# Mutating a minibinder against a Clostridium MOSC domain-containing protein

Target (possibly one domain of the protein): MGAVVRELYVFRQRGQPGEAVESAWFRRGIGMEGDRHAAGGERQTSLLAGETRDWMEKQTEPGLCFRRYKANLITEGIDTTQLNTGDLLAAGGAVFRVSGYGKKCFPECIYHEKGVFCRLSAGAIFLEVIRDGYVSVSDEIMKLNKKEEL

Starting 66-residue binder: GRERRIAELKRQIKEKRAEFDRVVDEQPEDLNKPPNYSPEVLARLVAIPRQREALHAQLAAVEAAQ

Predicted complex (target, then binder):
């Protein structure tokens, strides 16, 4: 019914594909435990809307960025076009703050050239962990309002 | 014949996709940063989808012929 965590991936080593996991600990200020990108900062955790990944897989031609944007969390039911930097997301025991979008379009890209909206431009975001917690596949994920934050 | 031509076009389409993927994978990896393609690499990555579009158009024409 609502939004859920569809899949979780840890990227343990450079050049290796992500490993699908059923659950993971997210450390405040650091990122996903075991993930090589979990080094703090604005890019410590990544989220890709599953609808965006599904859209990319249906495209006859790959965009310039399609293979370069992978994510720790794959979601279902979150409308990432309605998220802004600073927004809070809760999943399982963890709380995340949106730190930014992960994509800047090349003018040379076939999607830009054809005037077709590339869903990846709004479908890949970065998160900072602001509260420790476990997140599991199928956990609900939801945008928090500012009152709940306080 | 027609079937052989269709099969060859499909092979070329698949091979051009593999080329695209290989070029991307050869770039320095940083999964959490925007790609920073050199002009030469960018030109290759732009050209391959256009080549594939041409192949798809040829395939559609062959498949539509009776």

The binder set two helices and their connecting loop against a site made mostly of target loops. Helix 1 faced the target's P62, L64, R67 and R68, the loop reached toward R14, H37 and F126, and helix 2 ran past E61, L64 and E108. Nothing here was measured: the structures were predicted, and every binding outcome was inferred from them. Each mutant was built on the running best and compared with it.

## The helical faces

The first mutant combined L45→V and H56→L in helix 2, where L45 rested on target L64 and H56 grazed target T60 and E61. Its predicted binding trailed that of the starting design. No reliable pose emerged. Valine's shorter reach and lower helix propensity may have hurt, but neither mutation was isolated.

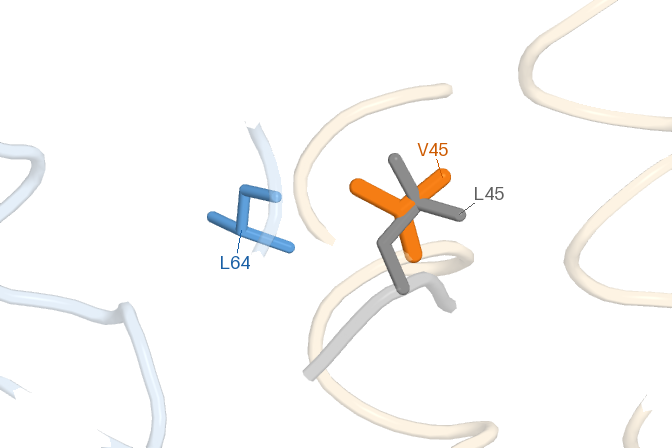
L45→V near target L64, with the old side chain gray, the new one orange and target residues blue. Throughout, dashed lines are the polar contacts of just the one model drawn; some don't hold up in repeat predictions, and the text doesn't count them.

F20→Y altered a helix 1 ring lying against target P62 and L64. This form was predicted to grip the target less tightly. Its placement was uncertain, so I can only suggest that a hydroxyl suited this nonpolar patch poorly.

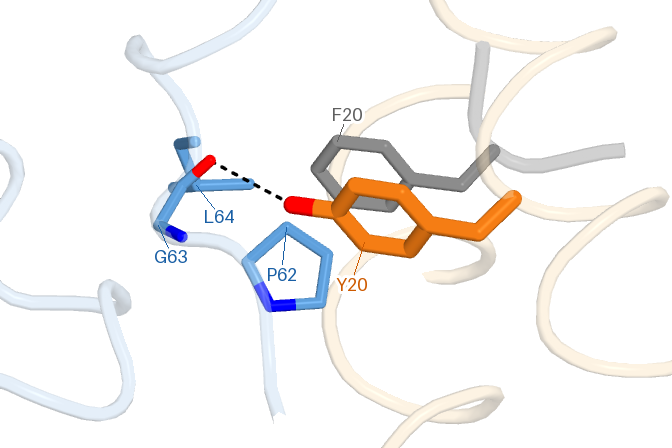
F20→Y with target P62, G63 and L64.

D25→N changed a helix 1 aspartate that formed a salt bridge with target R67. With it swapped in, the binder ended up weaker in the prediction, with no dependable pose. Asparagine is similar in size but neutral, which points to the charge as the useful feature.

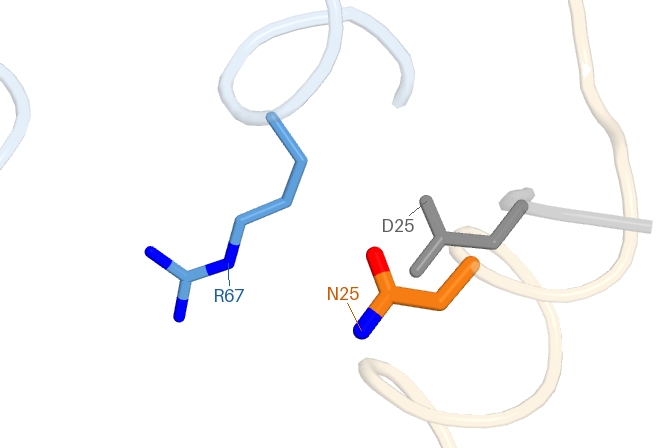
D25→N beside target R67.

## The loop and helix 2

L31→D, N32→D and K33→Y came together in the loop. L31 had touched target F11 and H37, N32 had hydrogen-bonded to target H37 and R43, and K33 had leaned on target R43. The computed outcome for target engagement was an improvement, and this became the running best. D31 paired with target R36 and hydrogen-bonded to H37, Y33 lay against target Y69, G102 and K103, and D32 held no lasting contact. Binder E29 and D30 also gained salt bridges to target K70 and R68. A more acidic loop plausibly suited this basic surface, though the credit belonged to the set.

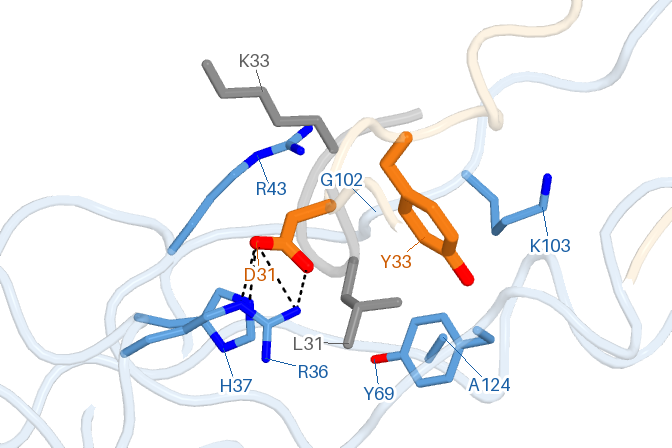
K33→Y and L31→D among target R36, H37, R43, Y69 and K103.

D25→N returned alongside R50→P, altering the residues that bridged to target R67 and E113, respectively. The predicted binding outlook was negative, and the complex could not be placed with confidence. D25→N had already lost alone, so proline's share was unclear, although it generally disrupts helices.

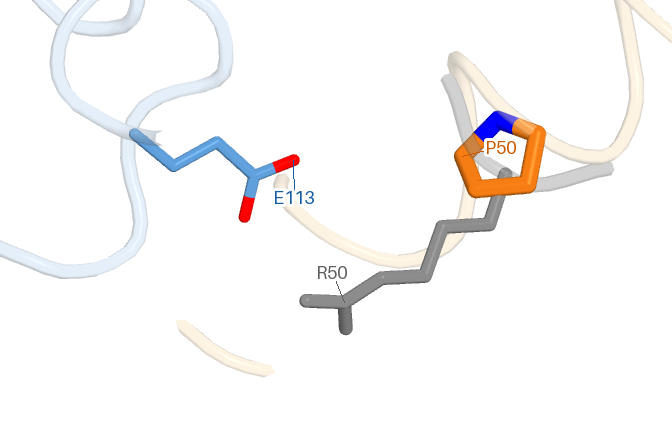
R50→P near target E113.

E53→M replaced a helix 2 glutamate paired with target K114. This variant was expected to bind more avidly than the running best and was carried forward. M53 settled against target E61, while binder V46 gained contact with target L64. Removing a negative charge near E61 and adding nonpolar surface may have outweighed the lost salt bridge.

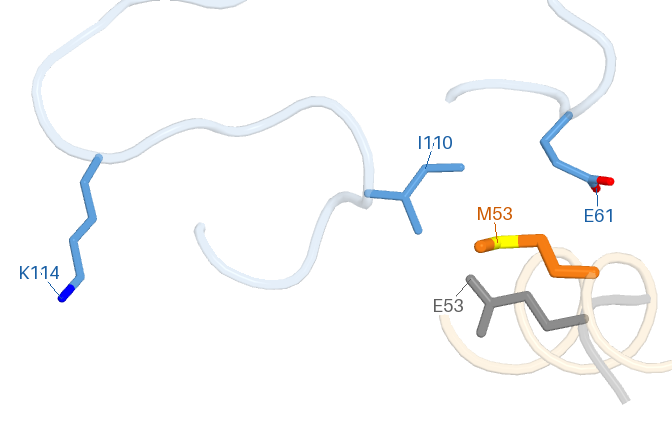
E53→M with target E61, I110 and K114.

D31→G removed the loop side chain that by then bridged to target R14 and R36. Modelled binding fell behind the running best. Glycine only brushed target R43, and the lost charge pairing, perhaps with added loop flexibility, was the likely cause.

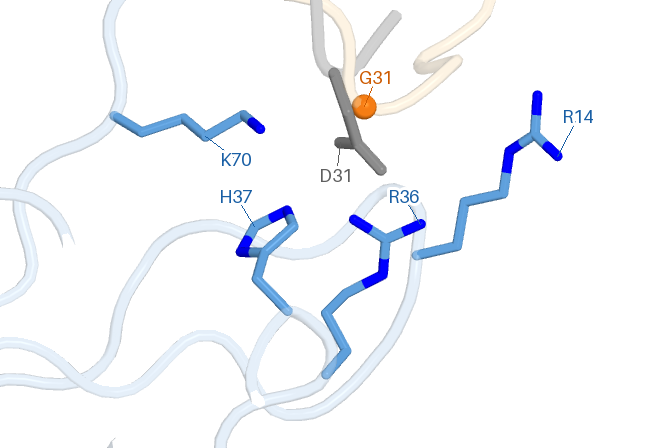
D31→G near target R14, R36, H37 and K70.

P35→L changed a loop proline resting on target R68. The leucine form was predicted to hold the target less tightly. L35 reached target C65 and F106 as well as R68, but its binder neighbor P34 lost C65 and F106. Proline may have mattered more for shaping the loop than for its own contacts.

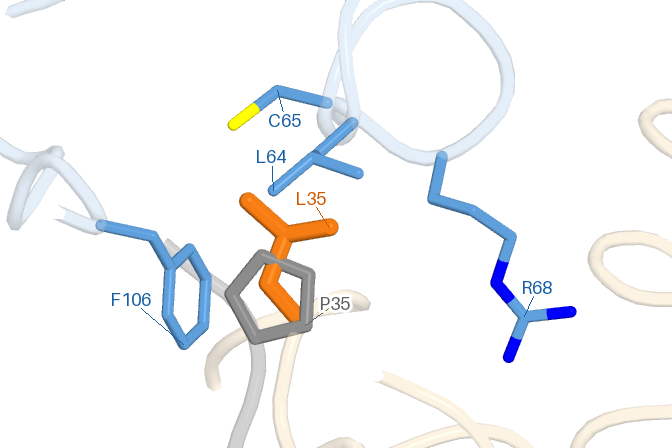
P35→L with target L64, C65, R68 and F106.

The next mutant carried E29→I, P34→A and P35→F. E29 had bridged to target R36 and K70, P34 had nestled against target C65, K103, K104 and F106, and P35 had met target R68. Together they gave a weaker predicted binder. I29 touched only target G15, and A34 had no stable partner. F35 spread over target C65, R68, Y69 and F106, but that apparently could not offset losing the charge and the prolines.

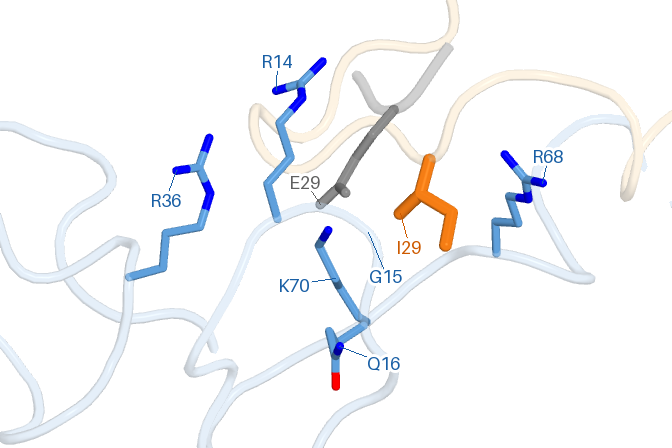
E29→I near target R14, G15, R36 and K70.

Y37→A trimmed a binder tyrosine that lay against target L64 and F106 and hydrogen-bonded to the L64 backbone. The computed outcome was a large loss, with no trustworthy pose. Alanine offers neither ring nor hydroxyl, so this did not show which mattered more.

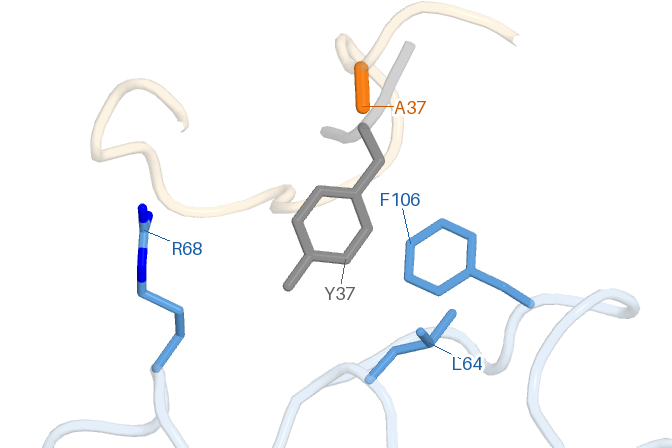
Y37→A with target L64, R68 and F106.

E29→M, D31→I and P34→K altered the loop acids paired with target R14, R36 and K70, plus the proline beside target K103 and F106. The modelled outlook for binding was unfavorable. M29 touched target G15 and K70, I31 made a backbone hydrogen bond to target H37, and K34 stayed against target K103, K104 and F106. The salt bridges were gone, and a more positive loop probably suited these basic residues poorly.

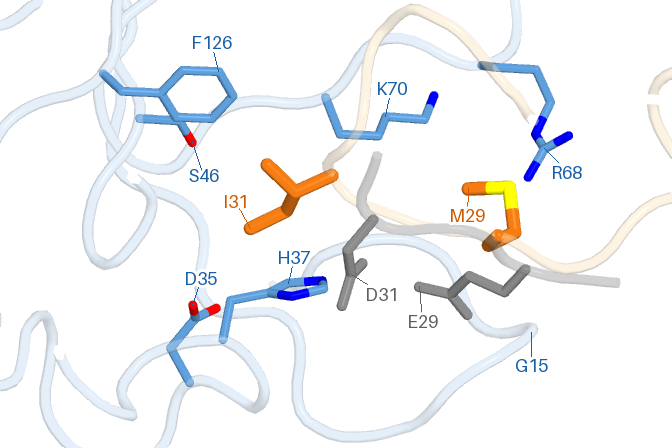
E29→M and D31→I near target G15, H37, R68 and K70, with the old binder laid onto the new pose.

## Around target P62 and F126

R17→I changed a helix 1 arginine that leaned on target P62. The variant was predicted to bind less avidly than the running best. I17 found no consistent partner, and several helix 2 contacts also disappeared. Arginine's reach may have helped seat the helices.

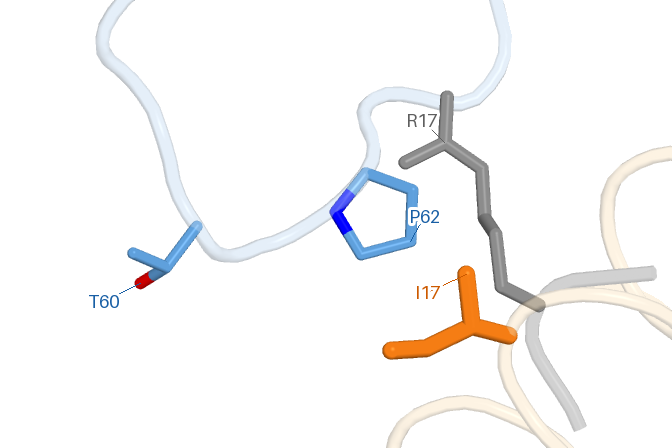
R17→I near target T60 and P62.

P34→F and H56→R were tried together. P34 had sat against target C65, K103, K104 and F106, and H56 against target T60. Predicted binding surpassed that of the running best, and both were kept. F34 occupied a different patch, formed by target Y69, K103, A124 and F126, while R56 kept T60 and added a salt bridge to target E61. Aromatic burial and charge pairing were both plausible contributors, and neither was tested alone.

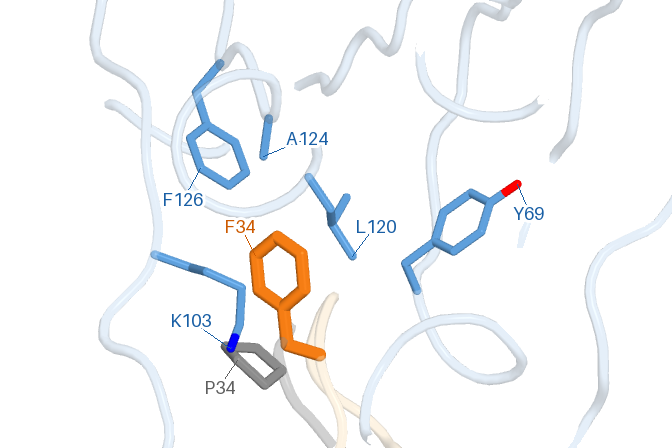
P34→F among target Y69, K103, A124 and F126, with the old binder laid onto the new pose.

E29→A, D31→L and F34→P changed the acids bridging to target K70 and R14, and the ring beside target Y69 and F126. This form was modelled to grip far less tightly. A29 kept only target G15, L31 shifted to R68, and P34 touched just K103. Binder D30 also lost its bonds to target R36, R68 and K70, suggesting that the loop's polar network had unravelled.

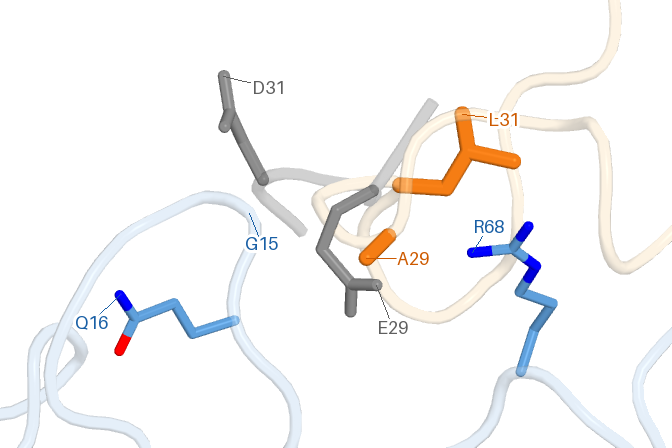
D31→L and E29→A near target G15, Q16 and R68, with the old binder laid onto the new pose.

## Around target I110 and the charged patches

P49→V replaced a proline within helix 2 that only skimmed target E61, P62 and I110. The swap yielded a stronger predicted binder, which became the running best. V49 sat against I110. Better nonpolar contact, or a restored backbone NH in the helix, could explain the gain.

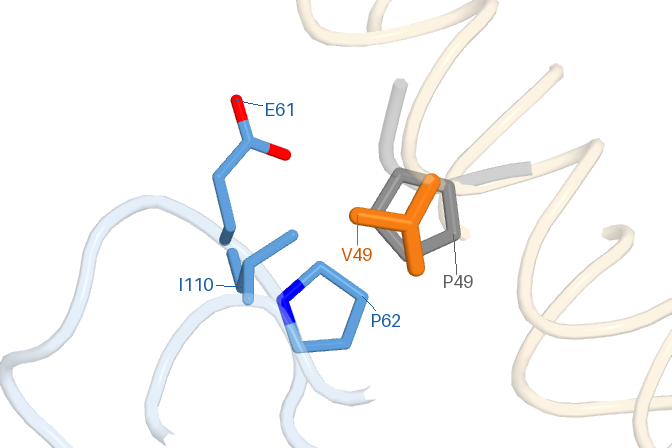
P49→V with target E61, P62 and I110.

M53→I changed the methionine resting on target E61 and I110. The computed outcome for engagement was essentially no change, so methionine stayed. I53 touched the same residues, suggesting that nonpolar character mattered more here than exact shape.

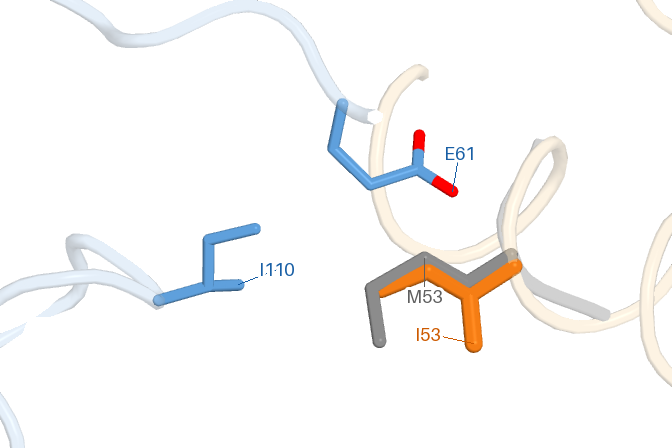
M53→I beside target E61 and I110.

V24→D and V46→Y altered valines lying against target R67 and R68, and target E108, respectively. The predicted binding outlook was strongly negative. D24 formed salt bridges with both arginines and Y46 hydrogen-bonded to target E113, yet binder R17 and F20 lost target P62. The new pairings may have displaced helix 1, though neither mutation could be blamed alone.

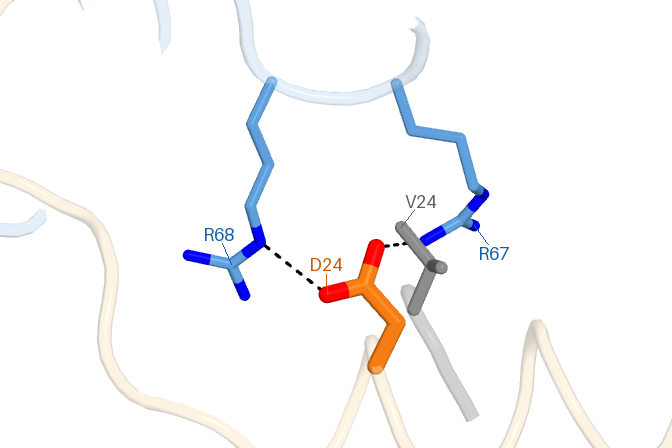
V24→D with target R67 and R68.

E29→Q, R50→K and R52→E came as a set. E29 had paired with target K70, R50 had grazed target E108, and R52 had bonded to target E61 and the T60 backbone. This variant was expected to bind less avidly than the running best. Q29 still lay along target G15, Q16 and P17 but lost its salt bridge, and K50 paired with target E113. E52 made little contact, and binder R56 lost target E61. Placing an acid near E61 probably contributed.

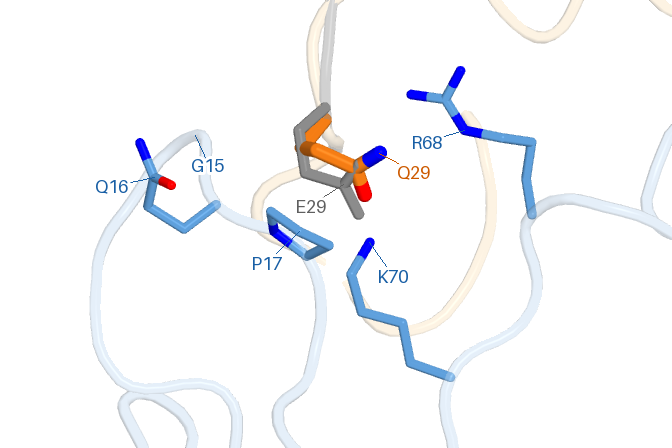
E29→Q with target G15, Q16, P17, R68 and K70.

## What the target wants

The best design carried L31→D, N32→D, K33→Y, P34→F, P49→V, E53→M and H56→R. It had a confidently modelled interface and was predicted to bind far better than the start.

Its sequence: GRERRIAELKRQIKEKRAEFDRVVDEQPEDDDYFPNYSPEVLARLVAIVRQRMALRAQLAAVEAAQ

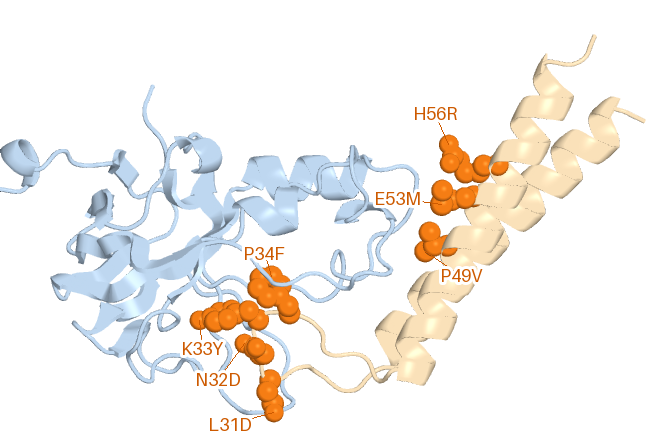
The final complex, with the target pale blue, the binder pale orange and side chains that differ from the start as orange spheres.

The predictions favored a nonpolar cluster of binder F20, Y37, L42 and L45 around target L64, with Y37 also bonding to its backbone and long R17 reaching target P62. They favored acids facing the target's basic residues: D21 and D25 at R67, E29 at K70, D30 at R68 and D31 at R14. In the loop, they favored aromatics at 33 and 34 near target F126, though both arrived with other mutations, and proline at 35. On helix 2, they favored valine at 49 and methionine or isoleucine at 53 against target I110, with arginines at 52 and 56 for target E61.

They argued against neutralizing D25 or the loop acids, shrinking Y37, adding a hydroxyl to F20 or enlarging P35. Less certainly, they disfavored an acid at 52 and replacing the valines at 24 and 46. New contacts, even salt bridges, did not ensure better predicted binding when existing ones were lost.